Scientist: The most distinctive residue at this site is a glutamate on one of the target's helices, touched by much of the nanobody's CDR2. The target is a predicted HicB-family nuclease of the RNase H fold from Acidaminococcaceae: MKDINFYMNLDYPYEITPEEDSGYHAEIPLLPGCIAHGETEEEALQYLNVAKCEWISGMLERHIPIPQPPYKVISVSHNWKRTGR

The starting nanobody, numbered sequentially rather than by an antibody scheme, is: QVQLQESGGGLVQTGGSLRLSCKASGRTFSTYAYAWSRQAPGKQREFVASIFRITGFEYYSGSVKGRFTVSRDNAKETVYLQMNDLKPEDSAVYYCAAYEGGAVIGRPEYYKYWGRGTQVTVSS

Modelled complex:
């Protein structure tokens, strides 16, 4: 059975980018519209996890299939971007 | 399409309180997440607070945390911003915003629907 805990334990790739003004933008590309801002990288990722929970809960509520991440992708050195799981 | 109408703005002395309301019409209120932003003359619009639709998570900018409280009342189809301990730097037009189909913290440019705003003026 795939519940909120199942998806929250999956390793979704994320992107984190410094903002021009201040702080960091974080998003999960496989979950469109799952986005957070924080003043530090750590804060942005913490809020991204809160946003992930809200995003997935919304799809489960509506019985919409949730994309699952592919198996682990090694960071692409020739297309550098800060990424993580 | 949803329409948002803010109310409750006005003139208040430093240290005072106001409660803003944002009434949603045209769609089921419970399908949206809501945020408040503000814009002072000559400044960029800045994020104030937001509240998630399902988890109810509340997020506040550092400048208002501890003084402002966002809430939602599904029965009245209304979002509130309780503003306490108001300061002159809180003077601005306050906007209500909404979106559906995502989960966004601290990024007002991702909100799709915006109200016309309500003026808050805090006198010294």
């Amino acid at each position: 059975m795939k519940d909120i805990n199942f998806y929250m334990n999956l390793d979704y790739p994320y992107e984190i980018t410094p903002e021009e003004d201040s702080g960091y933008h974080a998003e999960i590309p496989l979950l469109p519209g799952c986005i957070a801002h924080g003043e530090t990288e750590e804060e942005a990722l913490q809020y991204l996890n809160v946003a992930k929970c809200e995003w997935i809960s919304g799809m489960l509520e509506r019985h919409i299939p949730i994309p699952q991440p592919p198996y682990k992708v090694i960071s692409v050195s020739h297309n550098w971007k800060r990424t993580g799981r | 399409q949803v329409q948002l109408q803010e109310s409750g703005g006005g003139l208040v002395q430093t240290g005072g309180s106001l409660r803003l309301s944002c009434k949603a019409s045209g769609r089921t209120f419970s399908t949206y997440a809501y945020a408040w932003s503000r814009q002072a003359p000559g400044k960029q619009r800045e994020f104030v607070a937001s509240i998630f639709r399902i988890t109810g998570f509340e997020y506040y900018s550092g400048s208002v945390k501890g003084r402002f409280t966002v809430s939602r009342d599904n029965a009245k189809e209304t979002v509130y911003l309780q503003m306490n301990d108001l300061k002159p730097e809180d003077s601005a037009v306050y906007y209500c915003a909404a979106y559906e189909g995502g989960a966004v913290i601290g990024r007002p440019e991702y909100y799709k629907y915006w109200g016309r705003g309500t003026q808050v003026t805090v006198s010294s």

How do they meet?

Colleague: Every structure here is computed, and each effect reflects a model's scoring of the interface, not a measurement. That glutamate is the target's E54. CDR2 covers its helix, while CDR3 pairs with the target strand carrying I35 and H37.

Scientist: What does F57I+I105P do to the nanobody?

Colleague: It ranks far worse, with no reliable pose. Originally F57 lies against the target's Y47 and V50, and I105 makes backbone hydrogen bonds with I35 and H37. Proline lacks an amide hydrogen and could disrupt that pairing, though losing the ring may matter too.

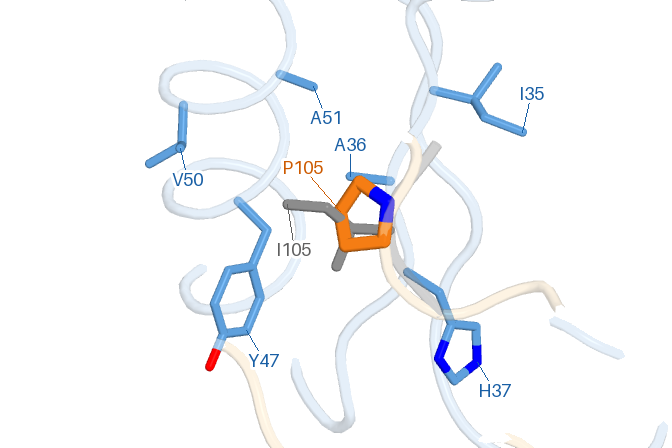
I105P near the target's I35, H37 and Y47, with the old side chain gray, the new one orange and target residues blue. Throughout, dashed lines are the polar contacts of just the one model drawn; some don't hold up in repeat predictions, and the text doesn't count them.

Scientist: And F57Y+Y59E?

Colleague: That mutant is far inferior by the score, and the model cannot place it confidently. Both original rings touch the target's Y47. Adding a hydroxyl and a charge may spoil a largely nonpolar patch.

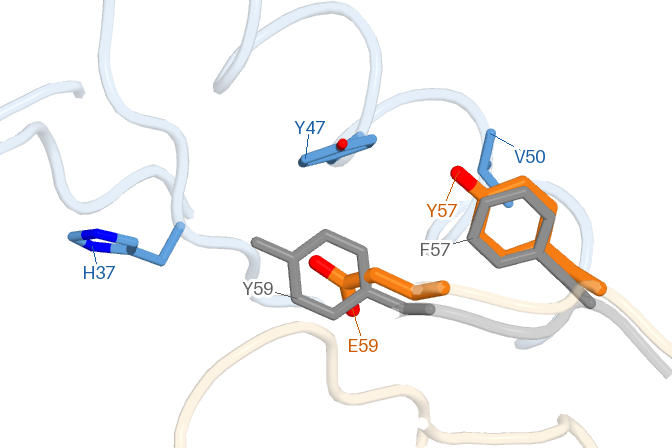
F57Y+Y59E beside the target's H37, Y47 and V50.

Scientist: What about F52W+Y59V?

Colleague: It is predicted to impair binding severely, again leaving the pose uncertain. F52 sits on the target's V50, A51 and E54, where tryptophan may be too bulky. Valine at 59 may also be too short to reach Y47.

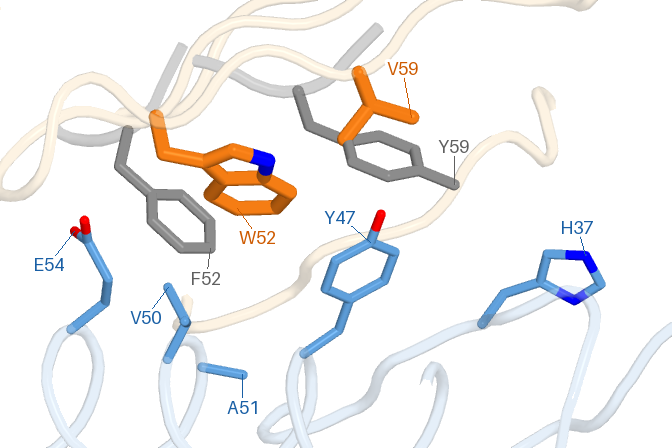
F52W+Y59V with the target's Y47, V50, A51 and E54.

Scientist: How does F52D fare alone?

Colleague: It ranks far worse and yields no dependable pose. Aspartate removes the ring that covers the target's V50 and A51 and would put a negative charge near E54, both plausible costs.

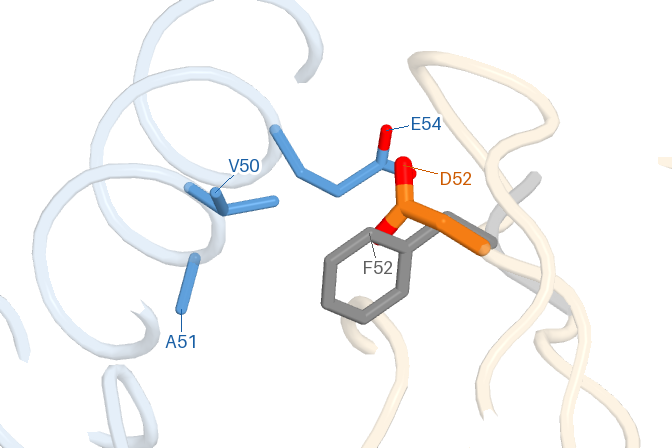
F52D laid onto the earlier design's pose, by the target's V50, A51 and E54.

Scientist: What happens with S30D+I105T?

Colleague: This pair is predicted to improve binding and becomes the baseline. T105 gives up isoleucine's backbone bonds and helix contacts, instead touching the target's I35 and H37 and hydrogen bonding to H37. Backbone pairing with I35 passes from the binder's A103 to G102 and V104, suggesting that CDR3 shifts register. Position 30 has no consistent contact before or after, but neither substitution is tested alone.

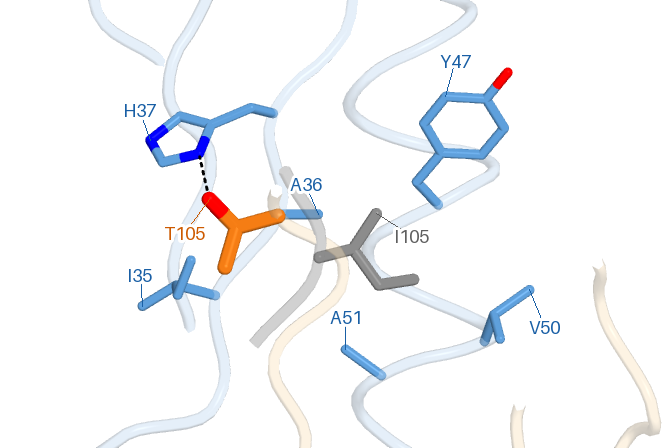
I105T among the target's I35, A36, H37, Y47 and V50.

Scientist: And G102A on top of that?

Colleague: It is superior by the score, so it joins the baseline. Glycine makes only a backbone bond to the target's I35. Alanine keeps that, adds one to G33, and nestles against A51, E54 and W55, so its methyl probably fills a small hollow. The binder's Y32 also gains contact with the target's G58 and a hydrogen bond to R62.

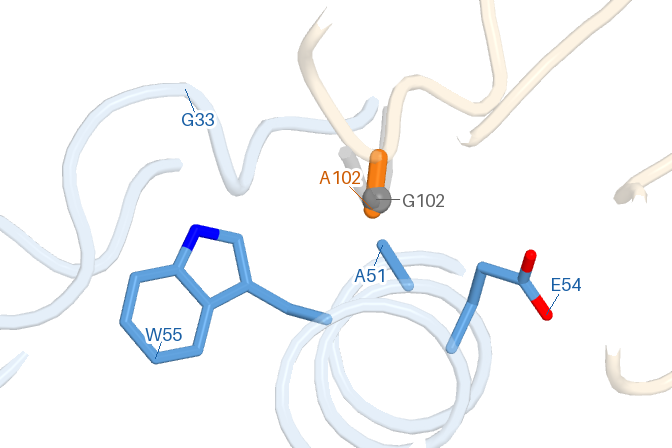
G102A with the target's G33, A51, E54 and W55.

Scientist: What comes of T55I+F57Y?

Colleague: The combination is predicted to destabilize the complex. Isoleucine still touches the target's C53 and E54 but lacks threonine's side-chain hydrogen bond to E54. Tyrosine keeps V50 and loses Y47. Either loss could be responsible.

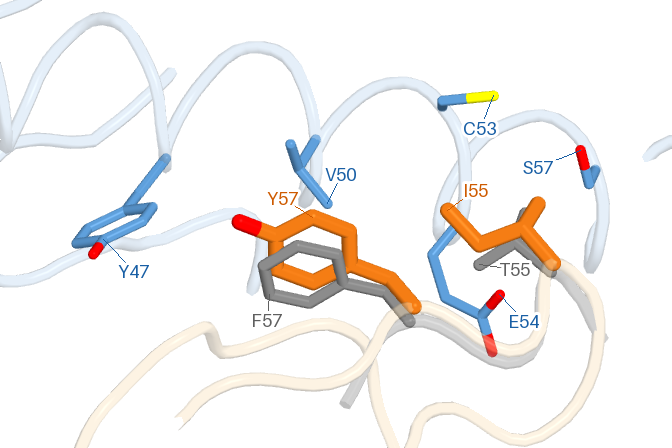
T55I+F57Y near the target's Y47, V50, C53 and E54.

Scientist: How about Y99F+A102N?

Colleague: It ranks far below the baseline. Y99 only grazes the target's G33, and phenylalanine makes no lasting contact. Asparagine at 102 still meets E54 and W55 but loses A51 and the backbone bonds to G33 and I35. I suspect it is too large or polar for the hollow, though it is not tested separately.

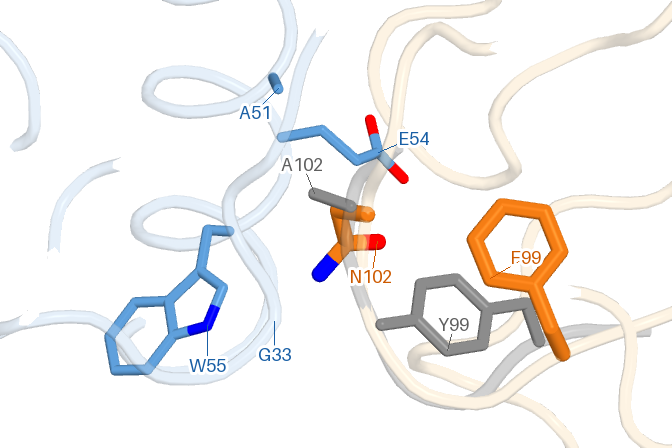
A102N+Y99F with the target's G33, A51, E54 and W55.

Scientist: And D30F+Y110D?

Colleague: The score is essentially unchanged, so the baseline stays. By now D30 forms a salt bridge with the target's R62, which phenylalanine trades for packing on M59 and I64. Aspartate at 110 keeps I35 but drops tyrosine's hydrogen bonds to H25 and H37. New packing may offset the lost polar contacts.

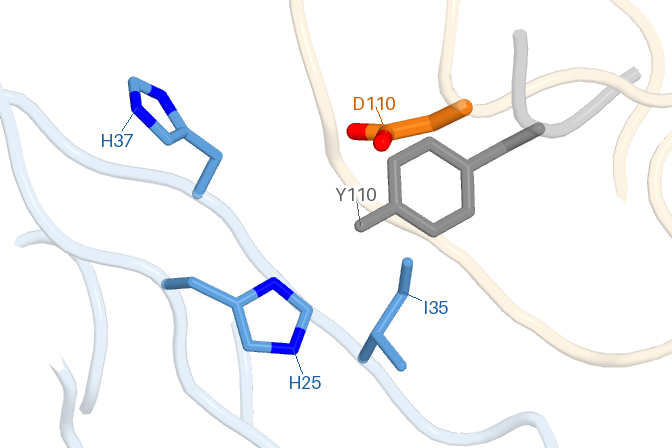
Y110D beside the target's H25, I35 and H37.

Scientist: What is the effect of Y32F+F57H?

Colleague: Predicted binding is greatly impaired. F32 loses tyrosine's contacts with the target's E54, G58 and R62, and the binder's A102 loses its backbone pairing. Histidine at 57 still touches Y47 and V50, so contacts alone do not show its role, although a more polar ring may suit that patch poorly.

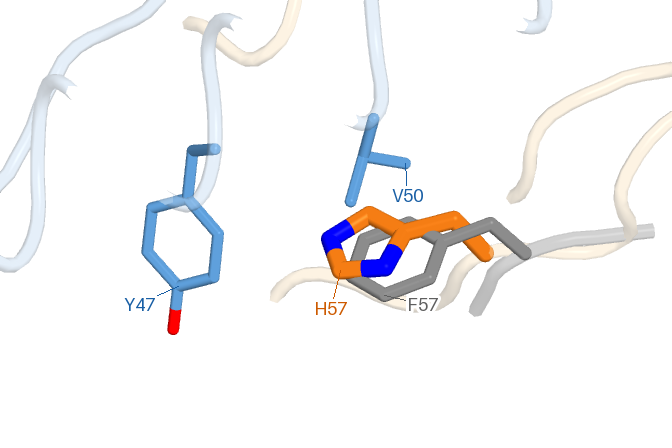
F57H against the target's Y47 and V50.

Scientist: What about D30E+F57S?

Colleague: By the score it is far inferior. Glutamate at 30 keeps the charge but not the salt bridge to the target's R62. Serine at 57 holds neither Y47 nor V50, presumably being too small to cover them.

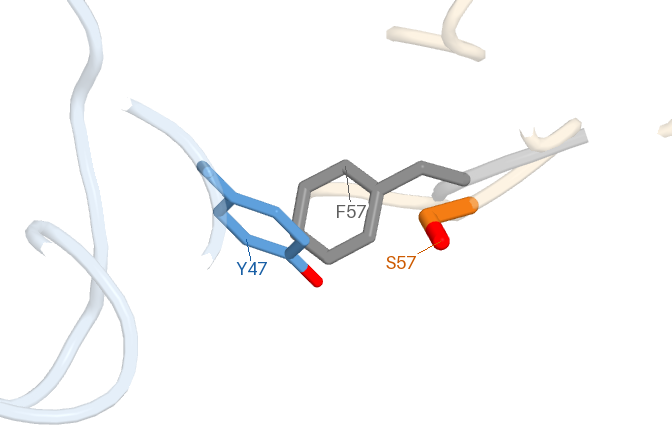
F57S near the target's Y47, with the old binder laid onto the new pose.

Scientist: And I54Y+Y99V?

Colleague: It ranks about level with the baseline and is not kept. Like isoleucine, tyrosine at 54 makes a backbone hydrogen bond to the target's E54 and lies along S57, G58 and E61. Valine at 99 gives up only the faint touch on G33. Both positions seem tolerant.

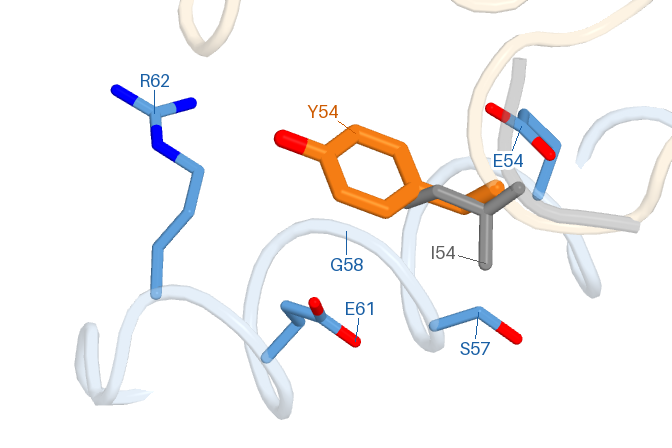
I54Y along the target's E54, S57, G58 and E61.

Scientist: How does T55S+V104A do?

Colleague: It is predicted to impair binding. Serine preserves the hydrogen bonds to the target's E54 but loses threonine's packing on C53 and E54. Alanine at 104 retains backbone pairing with I35 and H37, yet touches A36 instead of Y47. The polar bonds at both positions survive, so reduced packing is a likely cause.

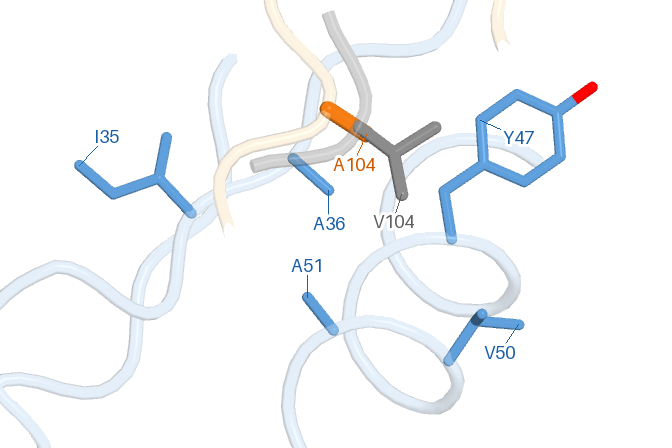
V104A with the target's I35, A36 and Y47.

Scientist: What of F52N+A103Y?

Colleague: That mutant ranks worse. Asparagine keeps the target's E54 but leaves V50 and A51, while tyrosine at 103 adds G33 to the existing I35 contact. The binder's R107 also loses its salt bridge to the target's E19. Together with F52D, this suggests that position 52 needs its nonpolar ring.

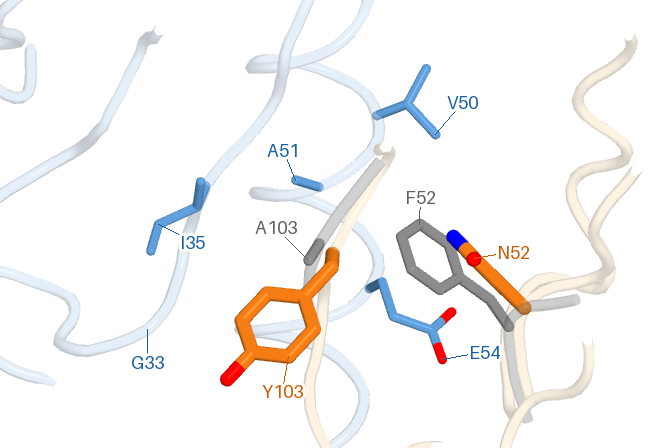
F52N+A103Y with the target's G33, I35, V50, A51 and E54.

Scientist: And F57M by itself?

Colleague: It is predicted to destabilize the complex greatly. Methionine still reaches the target's V50 but not Y47, and the binder's F52 and Y32 lose contacts too. Since this substitution stands alone, it suggests that hydrophobicity is not enough and phenylalanine's flat shape matters.

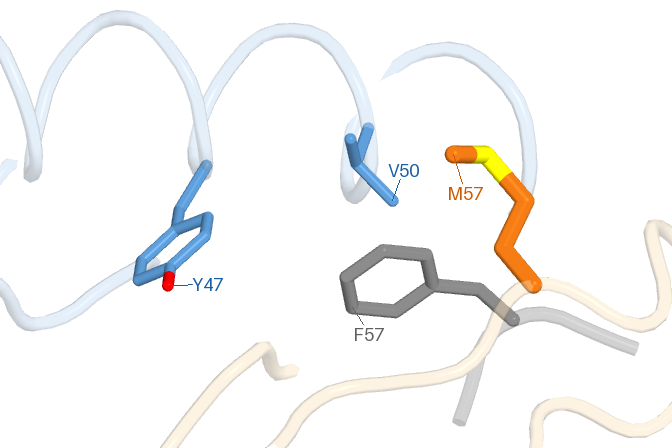
F57M beside the target's Y47 and V50.

Scientist: What does Y32K+I54V give?

Colleague: It ranks better and becomes the baseline. Lysine exchanges tyrosine's contacts with the target's E54, G58 and R62 for packing on W55. Valine keeps the backbone bond to E54 and still touches S57, but no longer G58 or E61. Lysine may sit favorably against the tryptophan ring, but the contacts do not clearly explain the gain or say which substitution provides it.

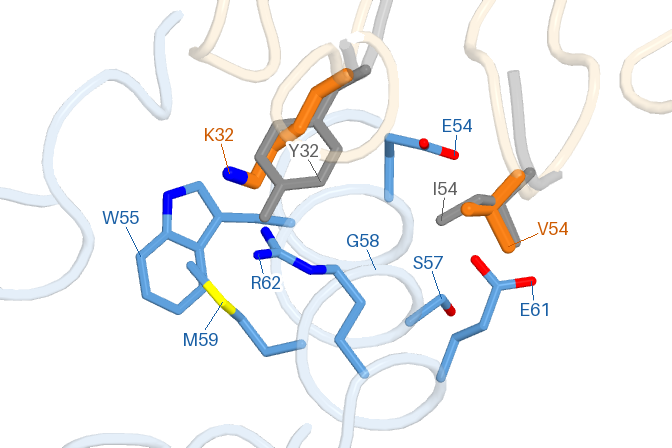
I54V+Y32K by the target's E54, W55, S57, G58, E61 and R62.

Scientist: Which design is best overall?

Colleague: The one carrying S30D+Y32K+I54V+G102A+I105T. It ranks far better than the start, and its interface is predicted with confidence: QVQLQESGGGLVQTGGSLRLSCKASGRTFDTKAYAWSRQAPGKQREFVASIFRVTGFEYYSGSVKGRFTVSRDNAKETVYLQMNDLKPEDSAVYYCAAYEGAAVTGRPEYYKYWGRGTQVTVSS

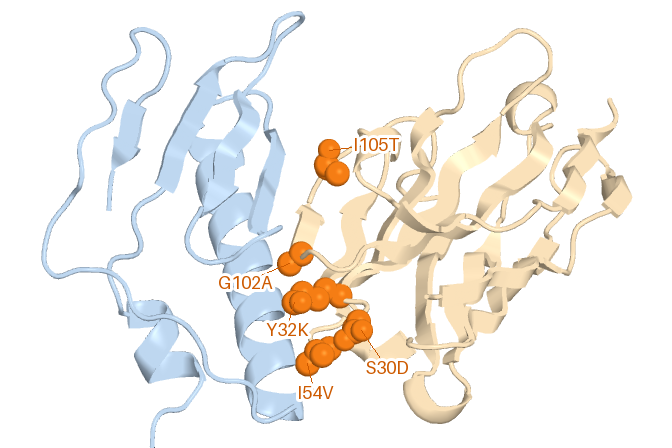
The whole final complex, with the target pale blue, the binder pale orange and side chains that differ from the start as orange spheres.

Scientist: So what does this target want from a binder?

Colleague: On the target's helix, the predictions favor phenylalanines at binder positions 52 and 57, covering Y47, V50 and A51, with Y59 alongside. They favor backbone bonds from CDR2 to E54, and a threonine at 55 that both packs and hydrogen bonds there.

Along the target's strand, they favor backbone pairing through a small alanine at 102 and valine at 104, with T105 bonding to H37. Around the edge, the best design sets the binder's D30 against the target's R62, K32 against W55 and R107 against E19. Binder positions 30, 54, 99 and 110 appear more flexible, judging from paired substitutions.

The predictions argue most clearly against replacing F57 or putting an acid at 52. Proline at 105, a larger polar residue at 102 and trimmed side chains at 55 and 104 also look unfavorable, though each appears only alongside another change.